Student: The target is bacterial 6-carboxy-5,6,7,8-tetrahydropterin synthase.

Target sequence: MFRITKQFHFSASHQLLRLADDHPCKRLHGHNYIVEIELAADALDENGFVRDYHDLAAFQRYVDETLDHRHLNDVFGHDAVTAEWLAKHFFDWCRERLPETSCVRVSETPKTWAEYRP

Starting minibinder: GRDADGREYFAVVAKERDRYMVHLFADDDPDSVQLELPFDSEAEARRFIRENPNDLKAAADRLARERGLR

All structures and binding outcomes here are computed, not measured.

The first variant combines binder mutations Ala14→Gln and Phe25→Asn. Ala14 touches target His71, and Phe25 lies against target Ser13, Leu28, His29 and Gly30. What happens?

Tutor: The pair is predicted to impair binding greatly, and no reliable bound arrangement emerges. Losing the broad aromatic contact is a plausible cause, though neither mutation is isolated.

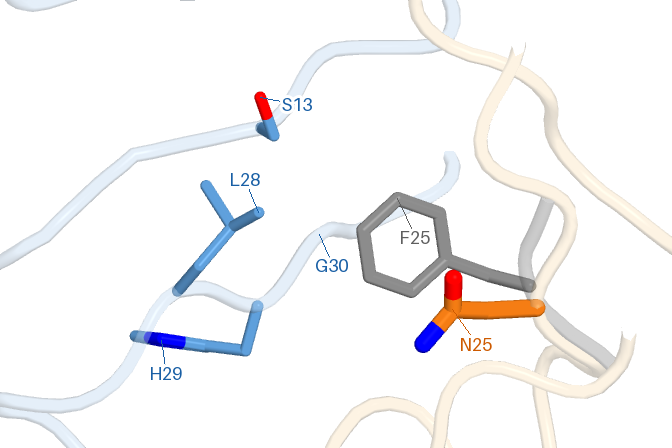
Phe25→Asn, with the old side chain gray, the new one orange, and target Ser13, Leu28, His29 and Gly30 blue. These views use one predicted model apiece and draw its polar contacts as dashes; the description keeps to bonds found in a majority of the models.

Student: What about Val13→Ser with Ala14→Arg, in the first strand? Val13 pairs its backbone with target His69, while Ala14 meets target His71.

Tutor: This variant is superior by the score and becomes the running best. Binder Ser13 keeps the pairing and adds a hydrogen bond to the His69 backbone. Arg14 hydrogen-bonds to target Gln15 and His71 and forms a salt bridge with target Asp74. Either mutation could help by matching these polar groups.

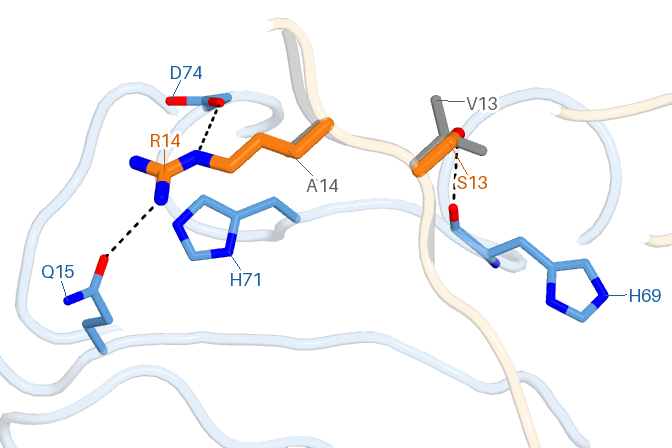
Ala14→Arg and Val13→Ser beside target Gln15, His69, His71 and Asp74.

Student: And Ala11→Arg, where the backbone hydrogen-bonds to target His69?

Tutor: It is predicted to destabilize the complex severely. The binder cannot be placed with confidence; perhaps arginine is too bulky here.

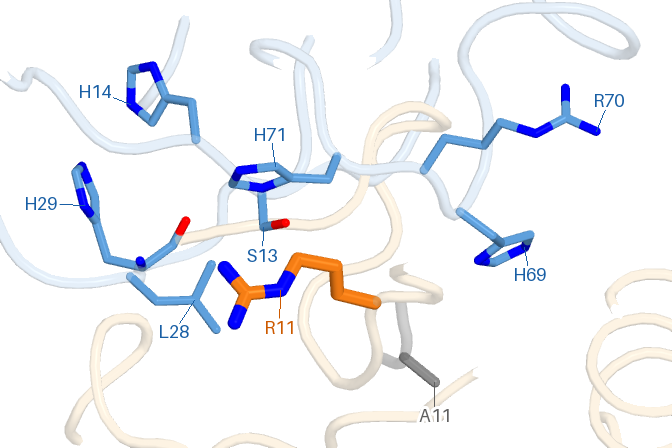
Ala11→Arg, overlaid on the earlier pose, near target His29, His69 and His71.

Student: Asp61, in the second helix, has no lasting target contact. How does Asp61→Glu fare?

Tutor: It is about level by the score and is not kept. Glutamate retains the charge and likewise stays off the target.

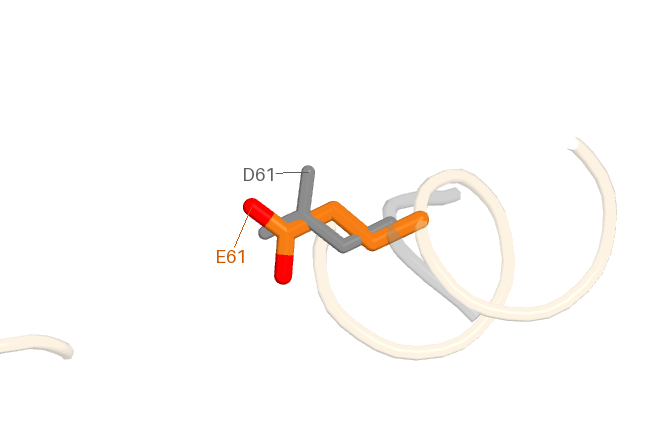
Asp61→Glu, with no target residue close enough to draw.

Student: What of Arg17→Gly, at a loop position without a steady target partner?

Tutor: Predicted binding is essentially unchanged, and Arg17 stays. Glycine gains no contact, and binder Arg14 loses its hydrogen bond to target His71, suggesting that this bond matters little.

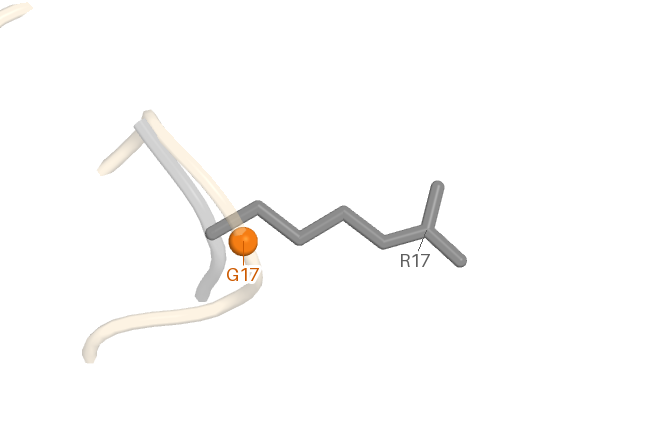
Arg17→Gly, with no target residue in drawing range.

Student: Next come Val12→Ala and Phe25→Gln. Val12 nestles among target Ala12, Ser13, His69 and Arg70; Phe25 covers the patch around target His29.

Tutor: Together they are predicted to impair binding. The alanine keeps valine's partners, while Gln25 touches His29 and hydrogen-bonds to the target backbone at Leu28 and Gly30. Binder Pro30 loses its bond to Gly30. The new bonds probably fail to repay the lost nonpolar bulk.

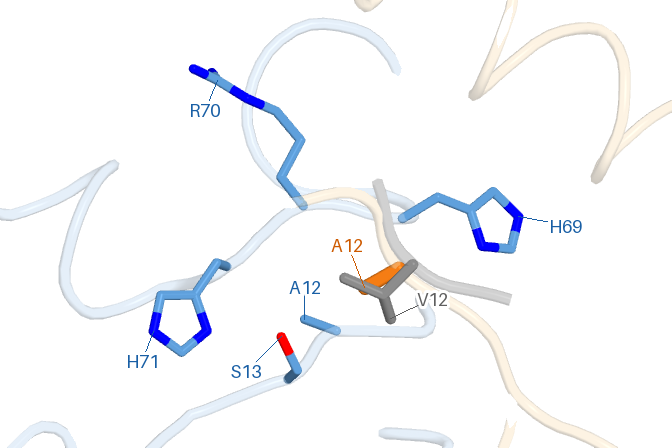
Val12→Ala among target Ala12, Ser13, His69, Arg70 and His71.

Student: What does Pro30→Asp do? That loop proline shares a backbone hydrogen bond with target Gly30.

Tutor: The result is inferior by the score, although Asp30 keeps that bond and adds one to target His31. The contacts do not explain this; proline's rigidity may help shape the loop.

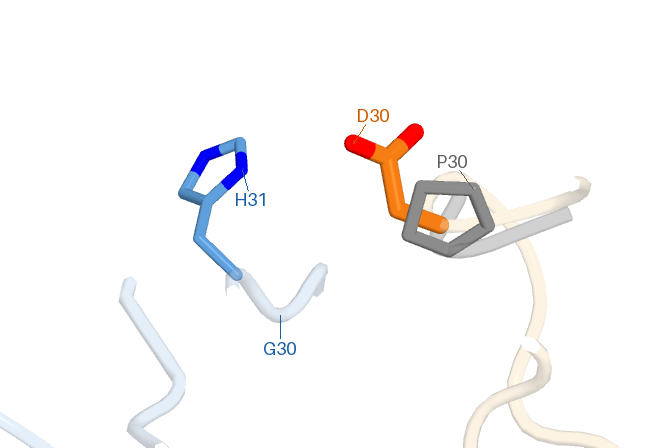
Pro30→Asp beside target Gly30 and His31.

Student: How about Phe10→Met with Ser13→Gln? Phe10 rests on target Ser11, Gly30, His31 and Asn32, and binder Ser13 bonds to the target's His69 backbone.

Tutor: They are predicted to destabilize the complex greatly, leaving no trustworthy pose. Losing either the flat ring or serine's short-reaching hydroxyl could be responsible.

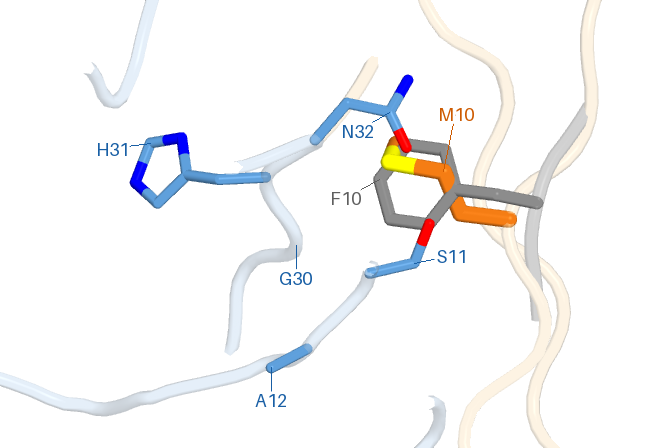
Phe10→Met near target Ser11, Gly30, His31 and Asn32.

Student: Consider Ser41→Thr, Arg46→Leu and Glu51→Ala. Only Arg46, in the first helix, engages the target, bonding to its Asp68 backbone and sitting near its Arg70.

Tutor: The trio is predicted to improve binding, and all three enter the running best. Leu46 leans on Arg70, while Thr41 and Ala51 make no steady contact. Replacing charge repulsion with nonpolar contact may help. However, binder Arg50 now approaches Arg70 and bonds to the target's Asp64 backbone, so the cause is uncertain.

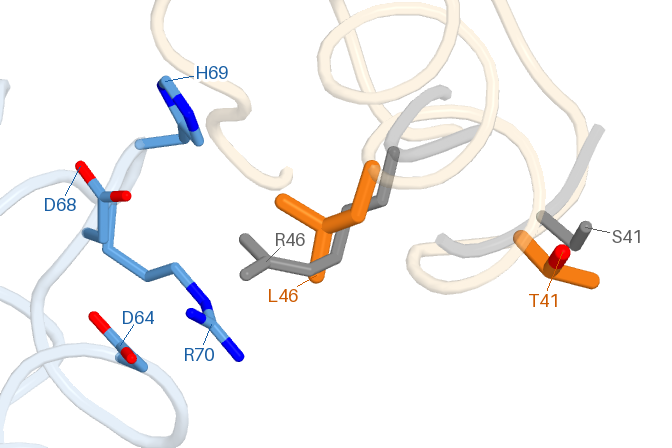
Arg46→Leu and Ser41→Thr with target Asp64, Asp68, His69 and Arg70.

Student: What follows from Leu46→Val and Arg50→Asp, at those contacts with target Arg70 and Asp64?

Tutor: By the score, this variant is far inferior. Val46 only grazes Arg70, and Asp50 scarcely reaches target His69. Both side chains may be too short.

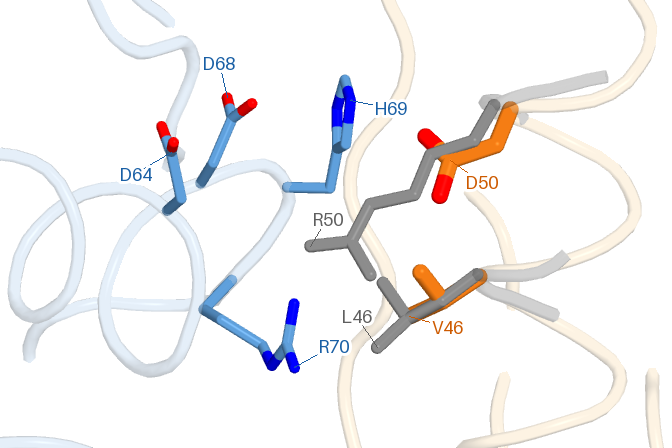
Arg50→Asp and Leu46→Val with target Asp64, Asp68, His69 and Arg70.

Student: And Val12→Gln, Asp31→Thr and Leu46→Asp? Val12 and Leu46 both meet target Arg70, while Asp31 brushes target Leu28 and His29.

Tutor: They are predicted to impair binding sharply. Yet Gln12 adds contact with target Ser11, Thr31 settles against His29, and Asp46 forms a salt bridge with Arg70. Burying polar groups in place of nonpolar ones may cost more than these contacts return.

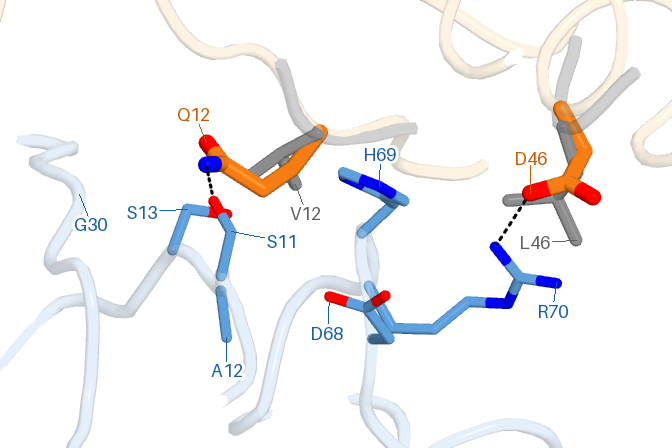
Val12→Gln and Leu46→Asp near target Ser11, Ser13, His69 and Arg70.

Student: Now take Phe10→Trp, Asp27→Ser and Leu46→Met. Phe10 covers the patch around target His31, Asp27 hydrogen-bonds to target Asn32, and Leu46 touches target Arg70.

Tutor: This combination is far inferior by the score. Trp10 adds target Ala12 and Met46 adds target His69, but Ser27 loses the Asn32 bond. That loss or an awkward tryptophan fit might outweigh the gains.

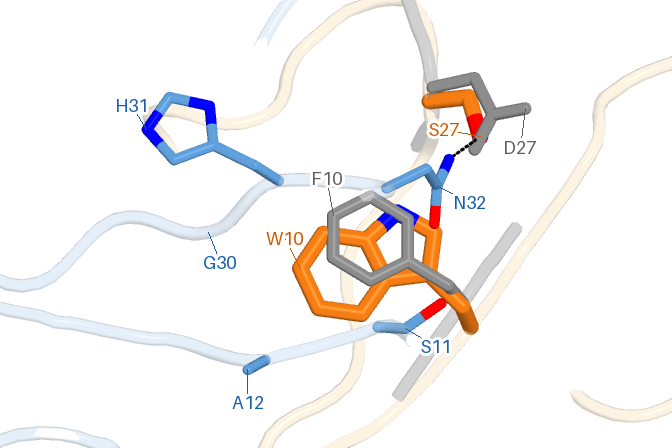
Phe10→Trp and Asp27→Ser near target Ala12, Gly30, His31 and Asn32.

Student: In the second strand, His23 lies against target Leu28. What about His23→Ile?

Tutor: It is predicted to stabilize the complex and joins the running best. Ile23 keeps the contact, and binder Phe25 regains one with target Ser13. A branched hydrocarbon probably suits leucine better than polar histidine does.

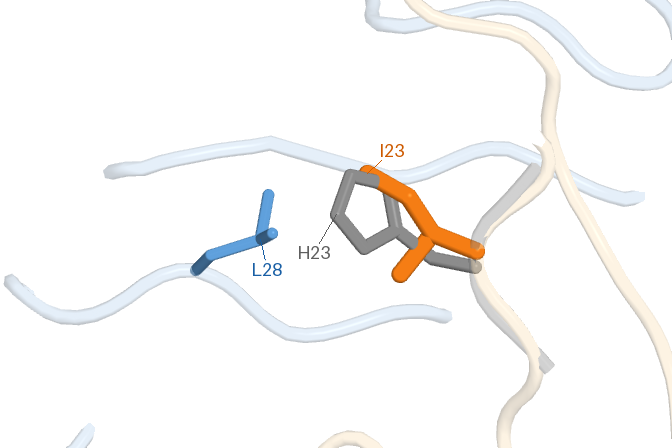
His23→Ile beside target Leu28.

Student: How does Leu46→Asp fare alone, where leucine rests on target Arg70?

Tutor: It is inferior by the score. Asp46 forms a salt bridge with Arg70, and binder Arg50 trades its bond to target Asp64 for a bridge to target Asp68. Leucine's nonpolar contact seems worth more, perhaps because pairing charges means stripping away water.

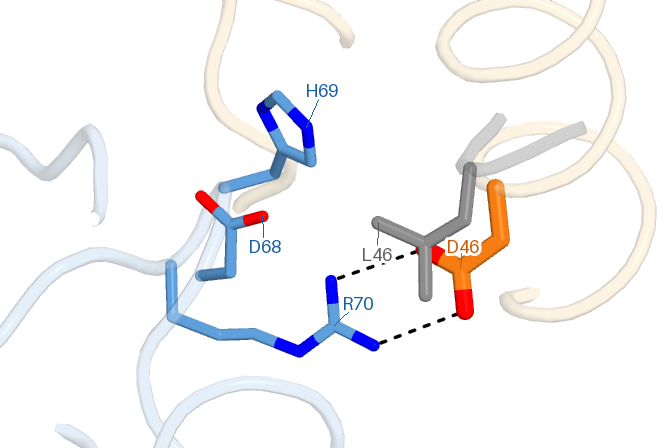
Leu46→Asp near target Asp68, His69 and Arg70.

Student: What of Arg14→Met with Leu46→Ala? In the running best, Arg14 simply rests against target His71, and Leu46 against target Arg70.

Tutor: The pair is predicted to destabilize the complex strongly. Met14 touches His71 and target Leu28, but Ala46 has no steady partner. The lost leucine contact or arginine's lost charge could contribute.

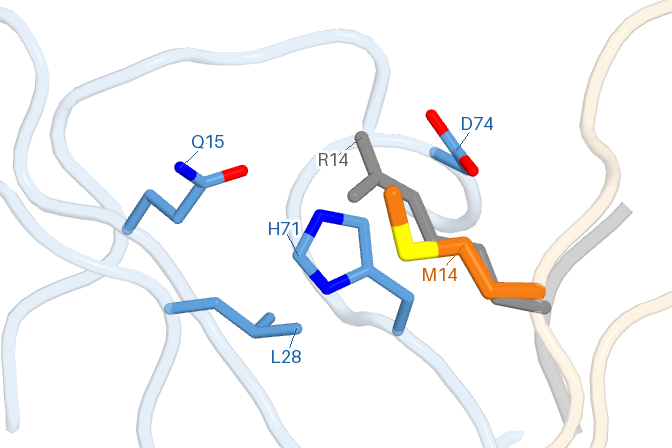
Arg14→Met among target Gln15, Leu28, His71 and Asp74.

Student: Then Ala11→Thr, Asp27→Asn and Leu46→Thr? The old residues meet target His69, Asn32 and Arg70, respectively.

Tutor: These are predicted to impair binding greatly. Thr11 adds a hydrogen bond to His69 and Asn27 keeps the one to Asn32, but binder Thr46, Ile49 and Arg50 lose their hold on the target. A loosened helix contact may be the problem.

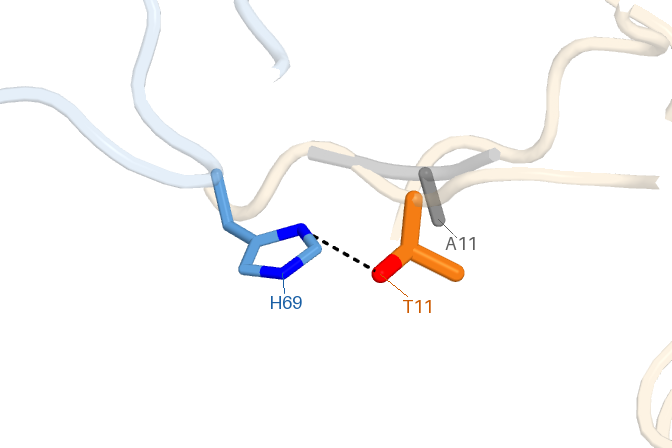
Ala11→Thr beside target His69.

Student: And Ala11→His with Ile23→Trp, where the old residues meet target His69 and Leu28?

Tutor: The variant is far inferior by the score. Both contacts survive and others appear, but binder Phe25 and Pro30 lose target Gly30, and binder Asp27 loses target Asn32. The larger rings may push that region out of place.

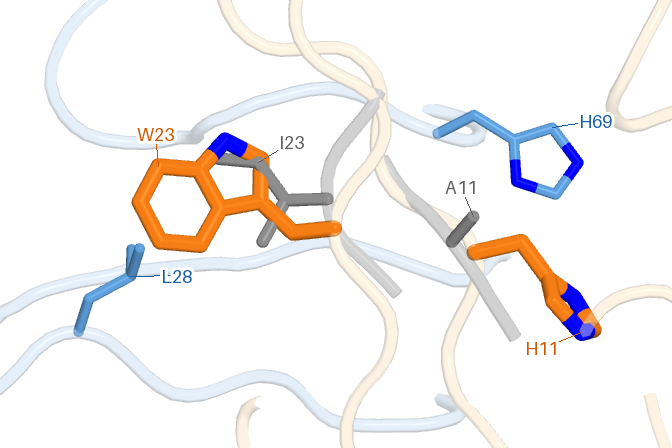
Ala11→His and Ile23→Trp with target Leu28 and His69.

Student: Which design is best overall?

Tutor: The one carrying Val13→Ser, Ala14→Arg, His23→Ile, Ser41→Thr, Arg46→Leu and Glu51→Ala. It is far superior to the start by the score, with a confidently predicted interface.

Final sequence: GRDADGREYFAVSRKERDRYMVILFADDDPDSVQLELPFDTEAEALRFIRANPNDLKAAADRLARERGLR

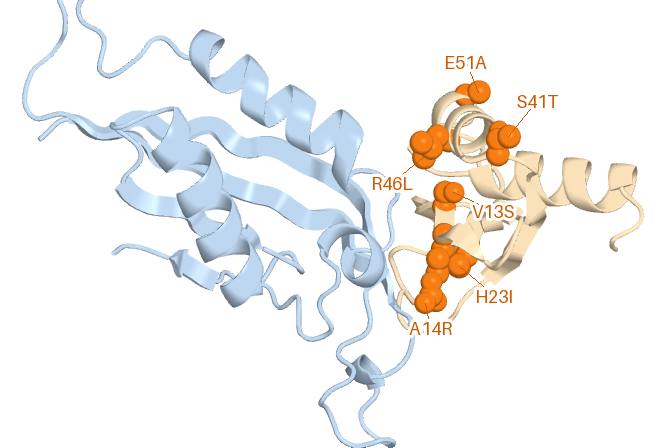
The final complex, with the target pale blue, the binder pale orange, and side chains differing from the start as orange spheres.

Student: So what does this target want from a binder?

Tutor: The predictions favor a strand whose backbone bonds to target His69, with small Ala11 and Ser13, and Arg14 against target His71. They favor nonpolar side chains around it: aromatic Phe10 and Phe25 near target Gly30, Val12 by His69, Ile23 on target Leu28, Leu46 on target Arg70, and Ile49 on His69. Binder Asp27, Pro30 and Arg50 supply hydrogen bonds to target Asn32, Gly30 and Asp64, respectively.

Single mutations support Ala11, Ile23, Pro30 and Leu46; the rest is inferred from combinations and modelled contacts. The predictions argue against bulk at binder position 11, polar replacements at 12, 25 or 46, and giving up a nonpolar contact merely to gain a hydrogen bond or salt bridge.